# Substitutions in a minibinder against an ArsR-family regulator

The target is an ArsR-family DNA-binding transcriptional regulator from Pseudomonadota.

Target sequence: MTSDGLLQHLPAQALEHIASYFRTLSETTRLRILNVLRAGPCSVGEIAEKVESSPANVSRHLLLLAQQGLVTRESRGNSVFYSVADPSIFALCDLVCNQVAQRWEAHDSQREAFDQARKQAKKRG

Starting binder sequence: GILERLEREAEALIDETVERMRREGRPLTESNVLQAMVDESPDEMDRLIAMEIEIVGRGPASPDAALALAVDLGDYLPARIRRRLQ

Structure prediction before any mutation:
């Protein structure tokens, strides 16, 4: 048996949970909320200000994020704060961001290499 | 009162969402039903959240302390969805 990928041997129920996890991440407001919480715990009002959305909209998304185990509620005195529960989400996001950045850097590097060659030719002349 | 209305409207939204997803052939899991409620029924979800906030505000303590002792939609809705799907 070769080194099978994690997905090859999962029962259908487990694959559906994984698919649900990715569907939860496939929404820009929820990604913005997670990015805000990367810097530390925030109240619903603070999150709403930073993502420029209503507290009701943020609360709906936090419900779903909490259900997936991505955030937790914490009491601090008389206030409730949300924080990241599963920091592995940021490793996943970083992998995706790195792939996008590599594509953009390849474009920029090709252009910069061309411009450097032109500048070097000019200096010799 | 308002708690009974919240419970009735939450159950109605769960039933409506499950039946819609069944007609569309979508996988009926706790997570999928909650996601559909959040993403596809925002006005109904906003009403439930508003009722939760009003219930918390009736408490003798601050809203945050009452939230620790009152209905929490983040716990309530998943549990009711699971029961509905059994």
């Amino acid at each position: 048996m070769t080194s099978d990928g994690l997905l090859q041997h999962l029962p259908a129920q487990a694959l559906e949970h994984i698919a649900s996890y990715f569907r939860t991440l496939s929404e820009t407001t929820r990604l913005r909320i997670l990015n805000v919480l990367r810097a530390g715990p925030c109240s619903v009002g603070e999150i709403a200000e930073k993502v420029e959305s209503s507290p009701a909209n943020v609360s709906r998304h936090l419900l779903l994020l909490a259900q997936q185990g991505l955030v937790t509620r914490e009491s601090r005195g008389n206030s409730v704060f949300y924080s990241v529960a599963d920091p592995s989400i940021f490793a996943l996001c970083d992998l995706v961001c790195n792939q996008v950045a590599q594509r953009w850097e390849a474009h920029d590097s090709q252009r910069e290499a061309f411009d450097q060659a032109r500048k070097q030719a000019k200096k010799r002349g | 009162g308002i708690l009974e209305r919240l419970e009735r409207e939450a159950e109605a939204l769960i039933d409506e969402t499950v039946e819609r997803m069944r007609r569309e052939g979508r996988p009926l899991t706790e997570s999928n039903v909650l996601q559909a409620m959040v993403d596809e029924s925002p006005d109904e979800m906003d009403r439930l959240i508003a009722m939760e906030i009003e219930i918390v505000g009736r408490g003798p303590a601050s809203p945050d302390a009452a939230l620790a002792l009152a209905v929490d939609l983040g716990d309530y809705l998943p549990a009711r969805i699971r029961r509905r799907l059994q």

Every structure and binding outcome here is a computed prediction, with no measured affinity behind it.

## 1. Mutant S31Y, Q35M, D39L

Together, S31Y, Q35M and D39L are expected to reduce affinity sharply. All three lie on binder helix 2. In the starting design, S31 hydrogen-bonds to target Q67 and Q68, Q35 rests against target R23 and L64, and D39 forms a salt bridge with target R30. The mutant cannot be placed reliably on the target, so its contacts are unknown. Leucine cannot pair with an arginine's charge, and tyrosine needs much more room than serine, but neither can be singled out. The starting sequence remains the working design.

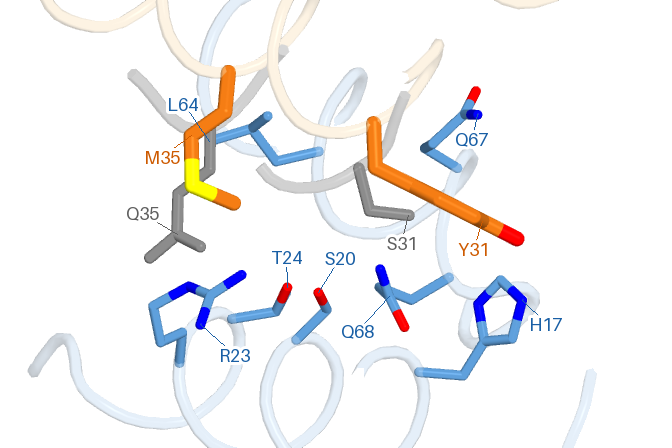
S31Y and Q35M near target R23, L64, Q67 and Q68, with old side chains in gray, new ones in orange and target residues in blue. These views use one predicted model apiece and draw its polar contacts as dashes; a bond that most other predictions lack is treated as absent in the text.

## 2. Mutant M45I

M45I is predicted to be damaging. M45, on binder helix 3, lies against target R60, and with isoleucine there the binding mode becomes uncertain. Both residues are hydrophobic, which suggests that shape matters: flexible methionine can follow the long arginine side chain, while isoleucine is shorter and branches close to the backbone. M45 stays.

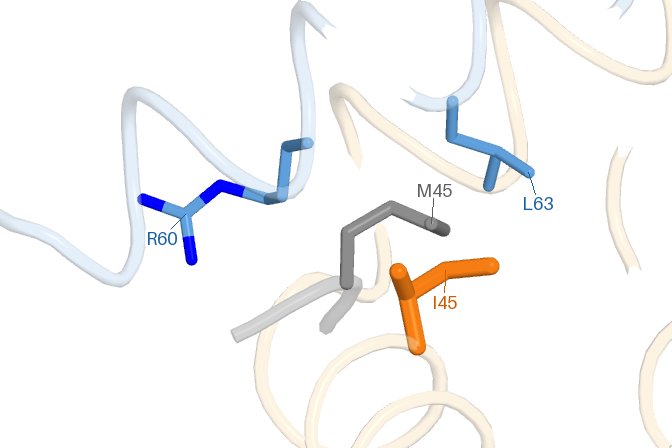
M45I beside target R60 and L63.

## 3. Mutant Q35W, D39V, D46K

The combination of Q35W, D39V and D46K is expected to reduce affinity. In the working design, Q35 contacts target R23 and L64, while D39 on helix 2 and D46 on helix 3 form salt bridges with target R30 and R60, respectively. No dependable complex emerges for the mutant. Removing both acids and putting a positive charge near target R60 is a plausible cause, although the bulk of tryptophan may also contribute. None of the three is kept.

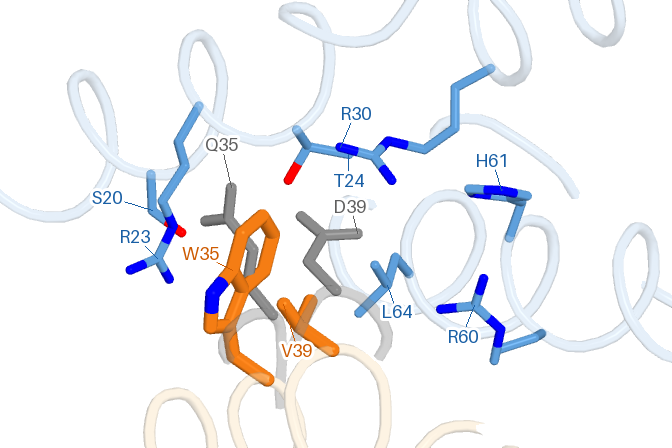
Q35W and D39V among target R23, T24, R30, R60 and L64.

## 4. Mutant L34E

A large loss of affinity is expected from L34E. On helix 2, L34 packs against target L64 and Q67, and the glutamate mutant has no well-defined position on the target. The likely reason is that a charged group replaces a leucine-to-leucine contact, where it would have to shed water with no obvious positive partner. The working design retains L34.

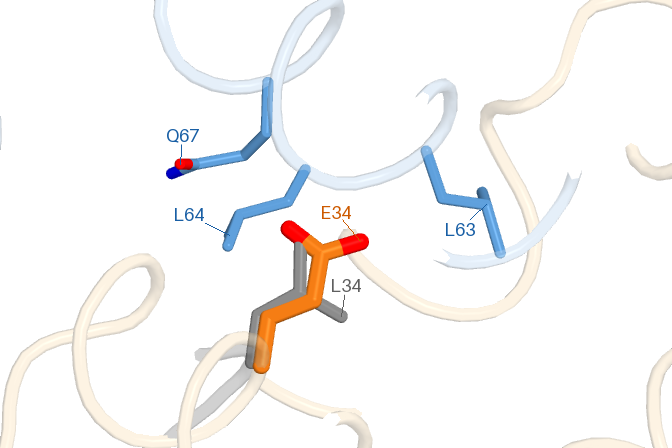
L34E near target L63, L64 and Q67, with the mutant laid onto the earlier design's pose.

## 5. Mutant Q35F, D64A, D72S

Q35F, D64A and D72S are jointly predicted to be tolerated, leaving affinity about the same. F35 keeps the glutamine's contacts with target R23 and L64 and also reaches target T24 and Q68. On helix 4, alanine gives up the hydrogen bonds and packing that binder D64 makes with target S79 and V80. Binder loop position 72 has no stable contact in either form, and binder P27 loses touch with target E16.

Gains at position 35 may offset losses elsewhere, or each may matter little. An aromatic ring can at least be accommodated at 35 in this combination. The working design is unchanged.

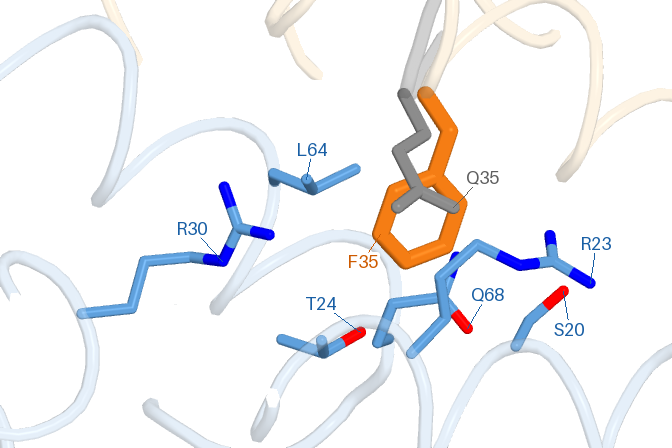
Q35F among target R23, T24, L64 and Q68.

## 6. Mutant V38L

V38L is predicted to be severely damaging. V38, on helix 2, sits against target R60, and the leucine mutant yields no trustworthy binding geometry. Leucine adds just one carbon and changes the branch point, so the result suggests a tight space that valine already fills. The substitution is dropped.

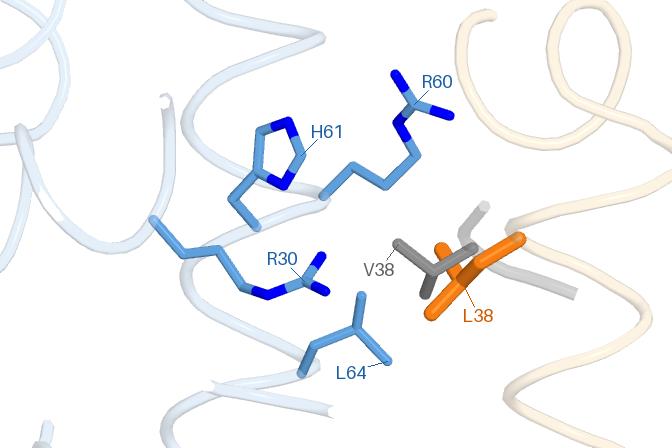
V38L near target R30, R60, H61 and L64.

## 7. Mutant A70G

A70G is expected to enhance affinity. Position 70 lies in a binder loop, and neither alanine nor glycine touches the target consistently, so the contacts do not explain the gain. Glycine allows backbone angles that other residues disfavor and may help the loop settle, but that is conjecture. A70G enters the working design.

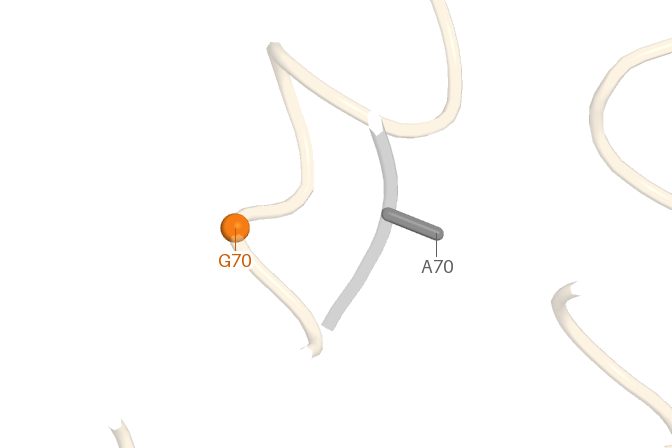
A70G with the old binder laid onto the new pose and no target residue close enough to be drawn.

## 8. Mutant P42E

Predicted affinity is essentially unchanged by P42E. P42, on helix 3, leans on target R60, and glutamate does the same. The new acid forms no salt bridge with that arginine, which may be why it brings no benefit. The working design keeps proline.

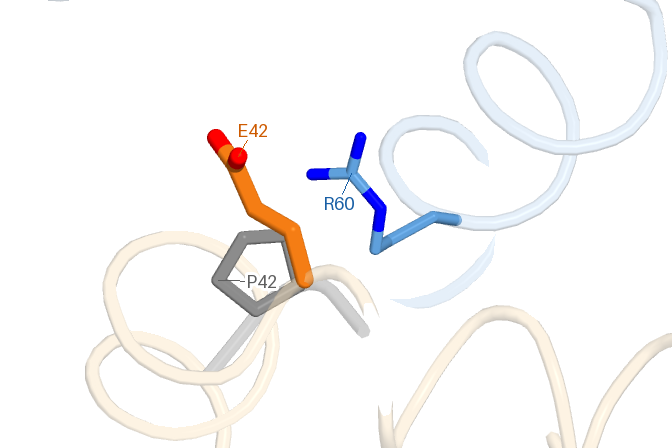
P42E beside target R60.

## 9. Mutant N32W

N32W is predicted to be tolerated, with no clear gain. On helix 2, N32 hydrogen-bonds to target E16 and R23. Tryptophan instead bonds to the backbone of target E16 and lies across target A19, S20 and R23. The site appears open enough for a large ring, whose added packing may roughly repay the polar bonding lost. N32 is retained.

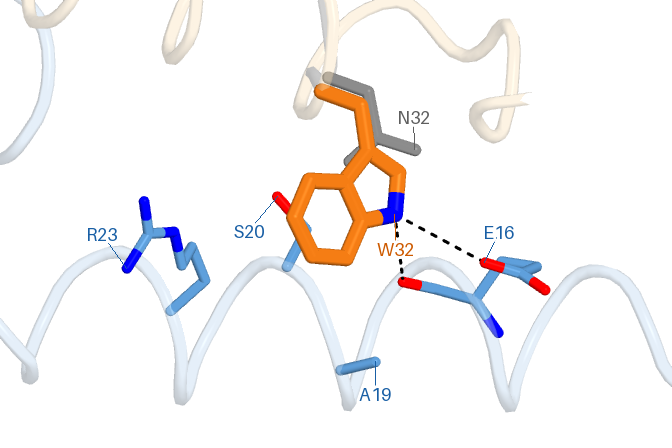
N32W near target E16, A19, S20 and R23.

## 10. Mutant P78K

The substitution P78K is predicted to be advantageous. P78, on helix 5, only grazes target Q67, whereas the longer lysine packs against it. Elsewhere, binder T29 comes into contact with target E16, binder S31 loses its hydrogen bond to target Q67, and a backbone hydrogen bond between binder V38 and target R60 disappears. Better reach toward target Q67 may account for the gain, though removing proline could also affect the helix. K78 joins G70 in the working design.

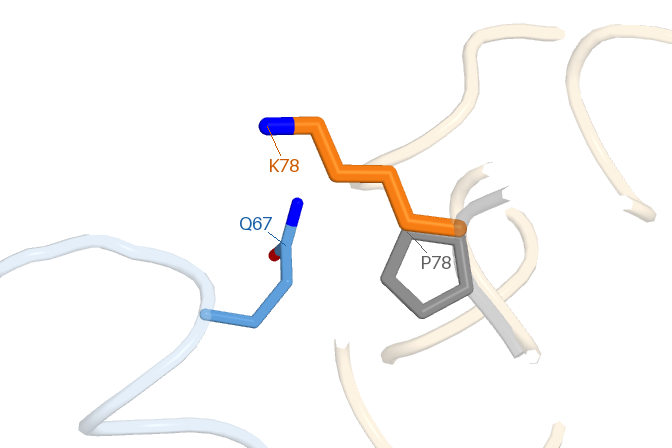
P78K beside target Q67.

## 11. Mutant P27K, S31H, L34Y

Combining P27K, S31H and L34Y is expected to reduce affinity greatly. In the current working design, loop residue P27 has no lasting target contact, S31 just brushes target S20 and Q68, and L34 nestles against target L63, L64 and Q67. How the mutant would bind is unresolved. A large, polar-tipped tyrosine could disturb the fit between leucines, but histidine also adds bulk one turn away, and the loop loses a rigid proline. The causes cannot be separated, and all three are discarded.

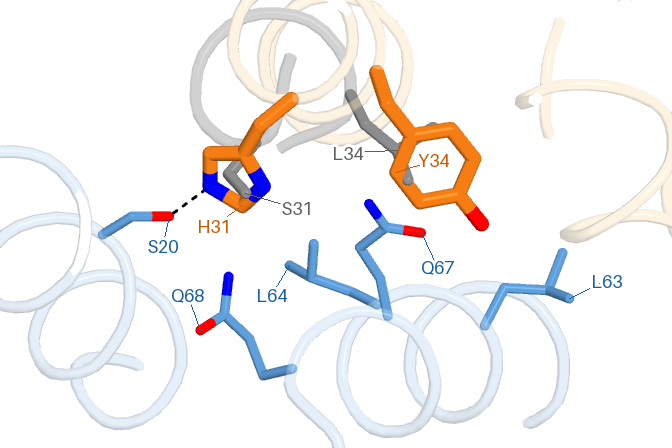
L34Y and S31H near target S20, L63, L64, Q67 and Q68.

## 12. Mutant S31Q, D43E, V56E

An enhancement in affinity is expected from S31Q, D43E and V56E together. Where S31 makes only glancing contact, Q31 packs against target Q67 and Q68 and hydrogen-bonds to the latter. Binder Q35 also gains a hydrogen bond to target T24. Positions 43 and 56, both on helix 3, make no persistent target contact before or after.

Glutamine's length and amide suit a pair of target glutamines, offering the most visible explanation. The glutamates could still contribute through helix stability or overall charge, so the credit belongs to the set. All three are carried forward.

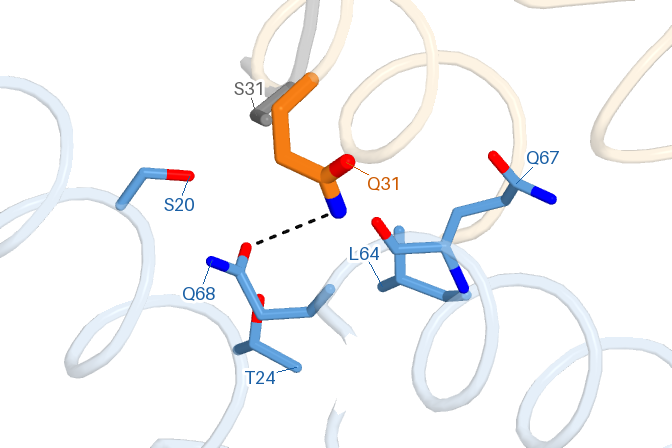
S31Q near target S20, T24, Q67 and Q68.

## 13. Mutant D39N

On its own, D39N is predicted to be damaging. The salt bridge from D39 to target R30 gives way to faint contact with target R30 and H61, and binder Q35 loses its hydrogen bond to target T24. Asparagine is nearly the same size as aspartate but is neutral, which points to the negative charge as the useful feature. This also fits the poor predictions for the mutants containing D39L and D39V. D39 stays.

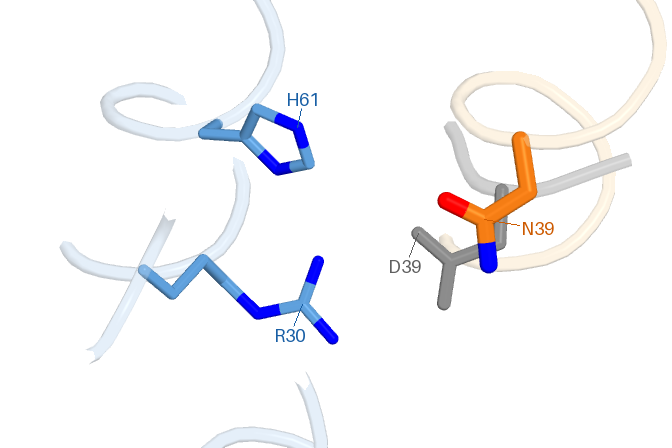
D39N beside target R30 and H61.

## 14. Mutant Q31N, L34Y, K78L

Q31N, L34Y and K78L together are predicted to be highly damaging. The shorter N31 hydrogen-bonds to target Q67 but gives up the packing and the bond to target Q68. Y34 touches target L63, L64 and Q67, as leucine does. L78 still contacts target Q67 but lacks the hydrogen bond that K78 makes to that residue's backbone in the working design.

The binder also shifts on the target. Its I49 gains contact with target L63 while its L73 loses it, P27 leaves target E16, and Q35 no longer bonds to target T24. Tyrosine may keep the same neighbors only by displacing the binder. Both mutants containing L34Y fare very poorly, though neither isolates it. The working design stands.

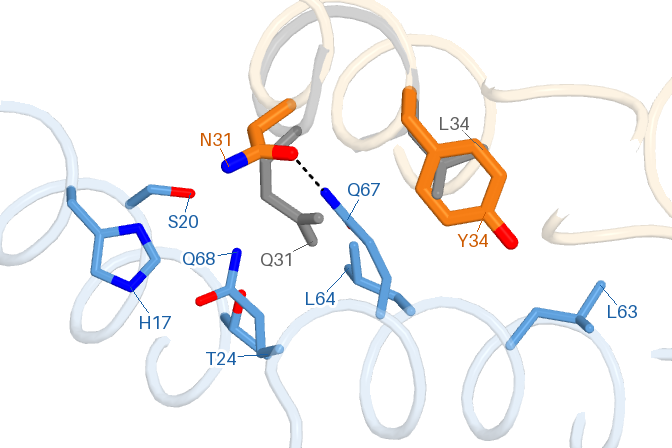
Q31N and L34Y near target L63, L64, Q67 and Q68.

## 15. Mutant V38F

Affinity is expected to fall steeply with V38F. V38 now packs against both target R60 and L64, and phenylalanine leaves the complex without a credible arrangement. As with V38L, a larger hydrophobic residue fares much worse, supporting the inference that space here is limited. Valine is kept.

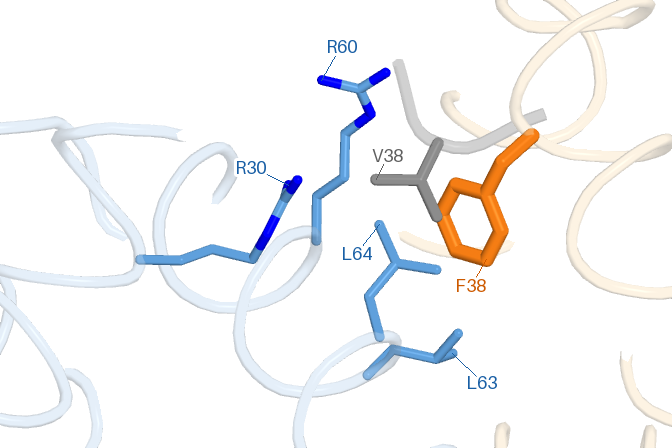
V38F near target R30, R60, L63 and L64.

## 16. Mutant D39S, E56H, K78Q

The set D39S, E56H and K78Q is expected to reduce affinity substantially. S39 loses the salt bridge to target R30 and makes no regular contact in its place. Q78 lies against target Q67 without lysine's hydrogen bond to the backbone. Position 56 stays out of steady contact, and binder Q35 again loses its bond to target T24. Losing the acid probably contributes, given D39N, but the larger drop may also reflect the other substitutions or serine's shorter reach. None is adopted.

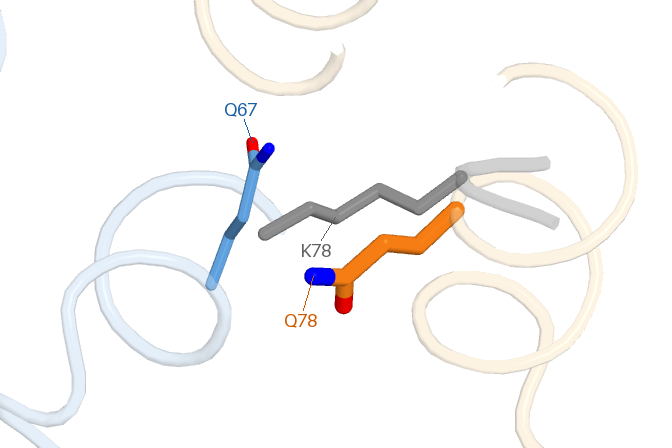
K78Q beside target Q67.

## 17. Mutant P27N, Q31S, P42D

P27N, Q31S and P42D are predicted to be damaging as a group. N27 replaces packing on target E16 with a hydrogen bond, and D42 adds a salt bridge to its contact with target R60. S31, however, loses glutamine's hold on target Q67 and Q68 and only skims target S20 and Q68. The hydrogen bonds from binder Q35 to target T24 and from binder K78 to the backbone of target Q67 also vanish.

New polar contacts thus need not improve a design. The result is consistent with a useful role for Q31, although replacing two prolines may carry its own cost. The working design is left as it is.

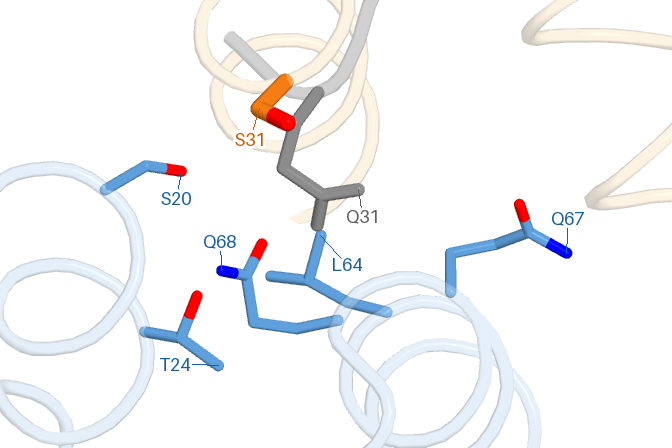
Q31S near target S20, Q67 and Q68.

## The final design

The best design is that of mutant 12, which carries S31Q, D43E, V56E, A70G and P78K. Its predicted affinity is far better than that of the starting binder, and its interface is modelled with confidence.

Final binder sequence: GILERLEREAEALIDETVERMRREGRPLTEQNVLQAMVDESPEEMDRLIAMEIEIEGRGPASPDAALALGVDLGDYLKARIRRRLQ

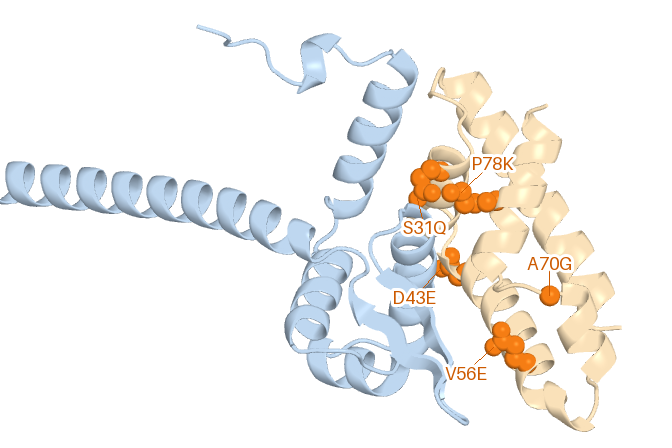
The whole final complex, with the target in pale blue, the binder in pale orange and side chains that differ from the start as orange spheres.

## What the predictions favor for this target

The predictions favor a closely fitted nonpolar center: leucine at binder position 34 against target L63, L64 and Q67, compact valine at 38 against target R60 and L64, and flexible methionine at 45 along target R60. Binder I49 and L73 extend this packing to target S59 and L63.

Around that center, they favor acids facing the target's arginines. The evidence is clearest for binder D39 with target R30. Binder D46 pairs with target R60 but is changed only in combination, and another acid at 42 brings no evident benefit. Long polar side chains suit target Q67 and Q68, with lysine at binder position 78 and, less certainly, glutamine at 31. Binder N32 and Q35 hydrogen-bond to the target's E16, R23 and T24 patch, and these positions can also accommodate tryptophan and phenylalanine, respectively, in mutants with no net gain. Away from the interface, glycine is favored at binder position 70.

The changes to avoid, on these predictions, are a larger residue at 38, a charge and probably a bulky ring at 34, isoleucine at 45, and loss of the negative charge at 39.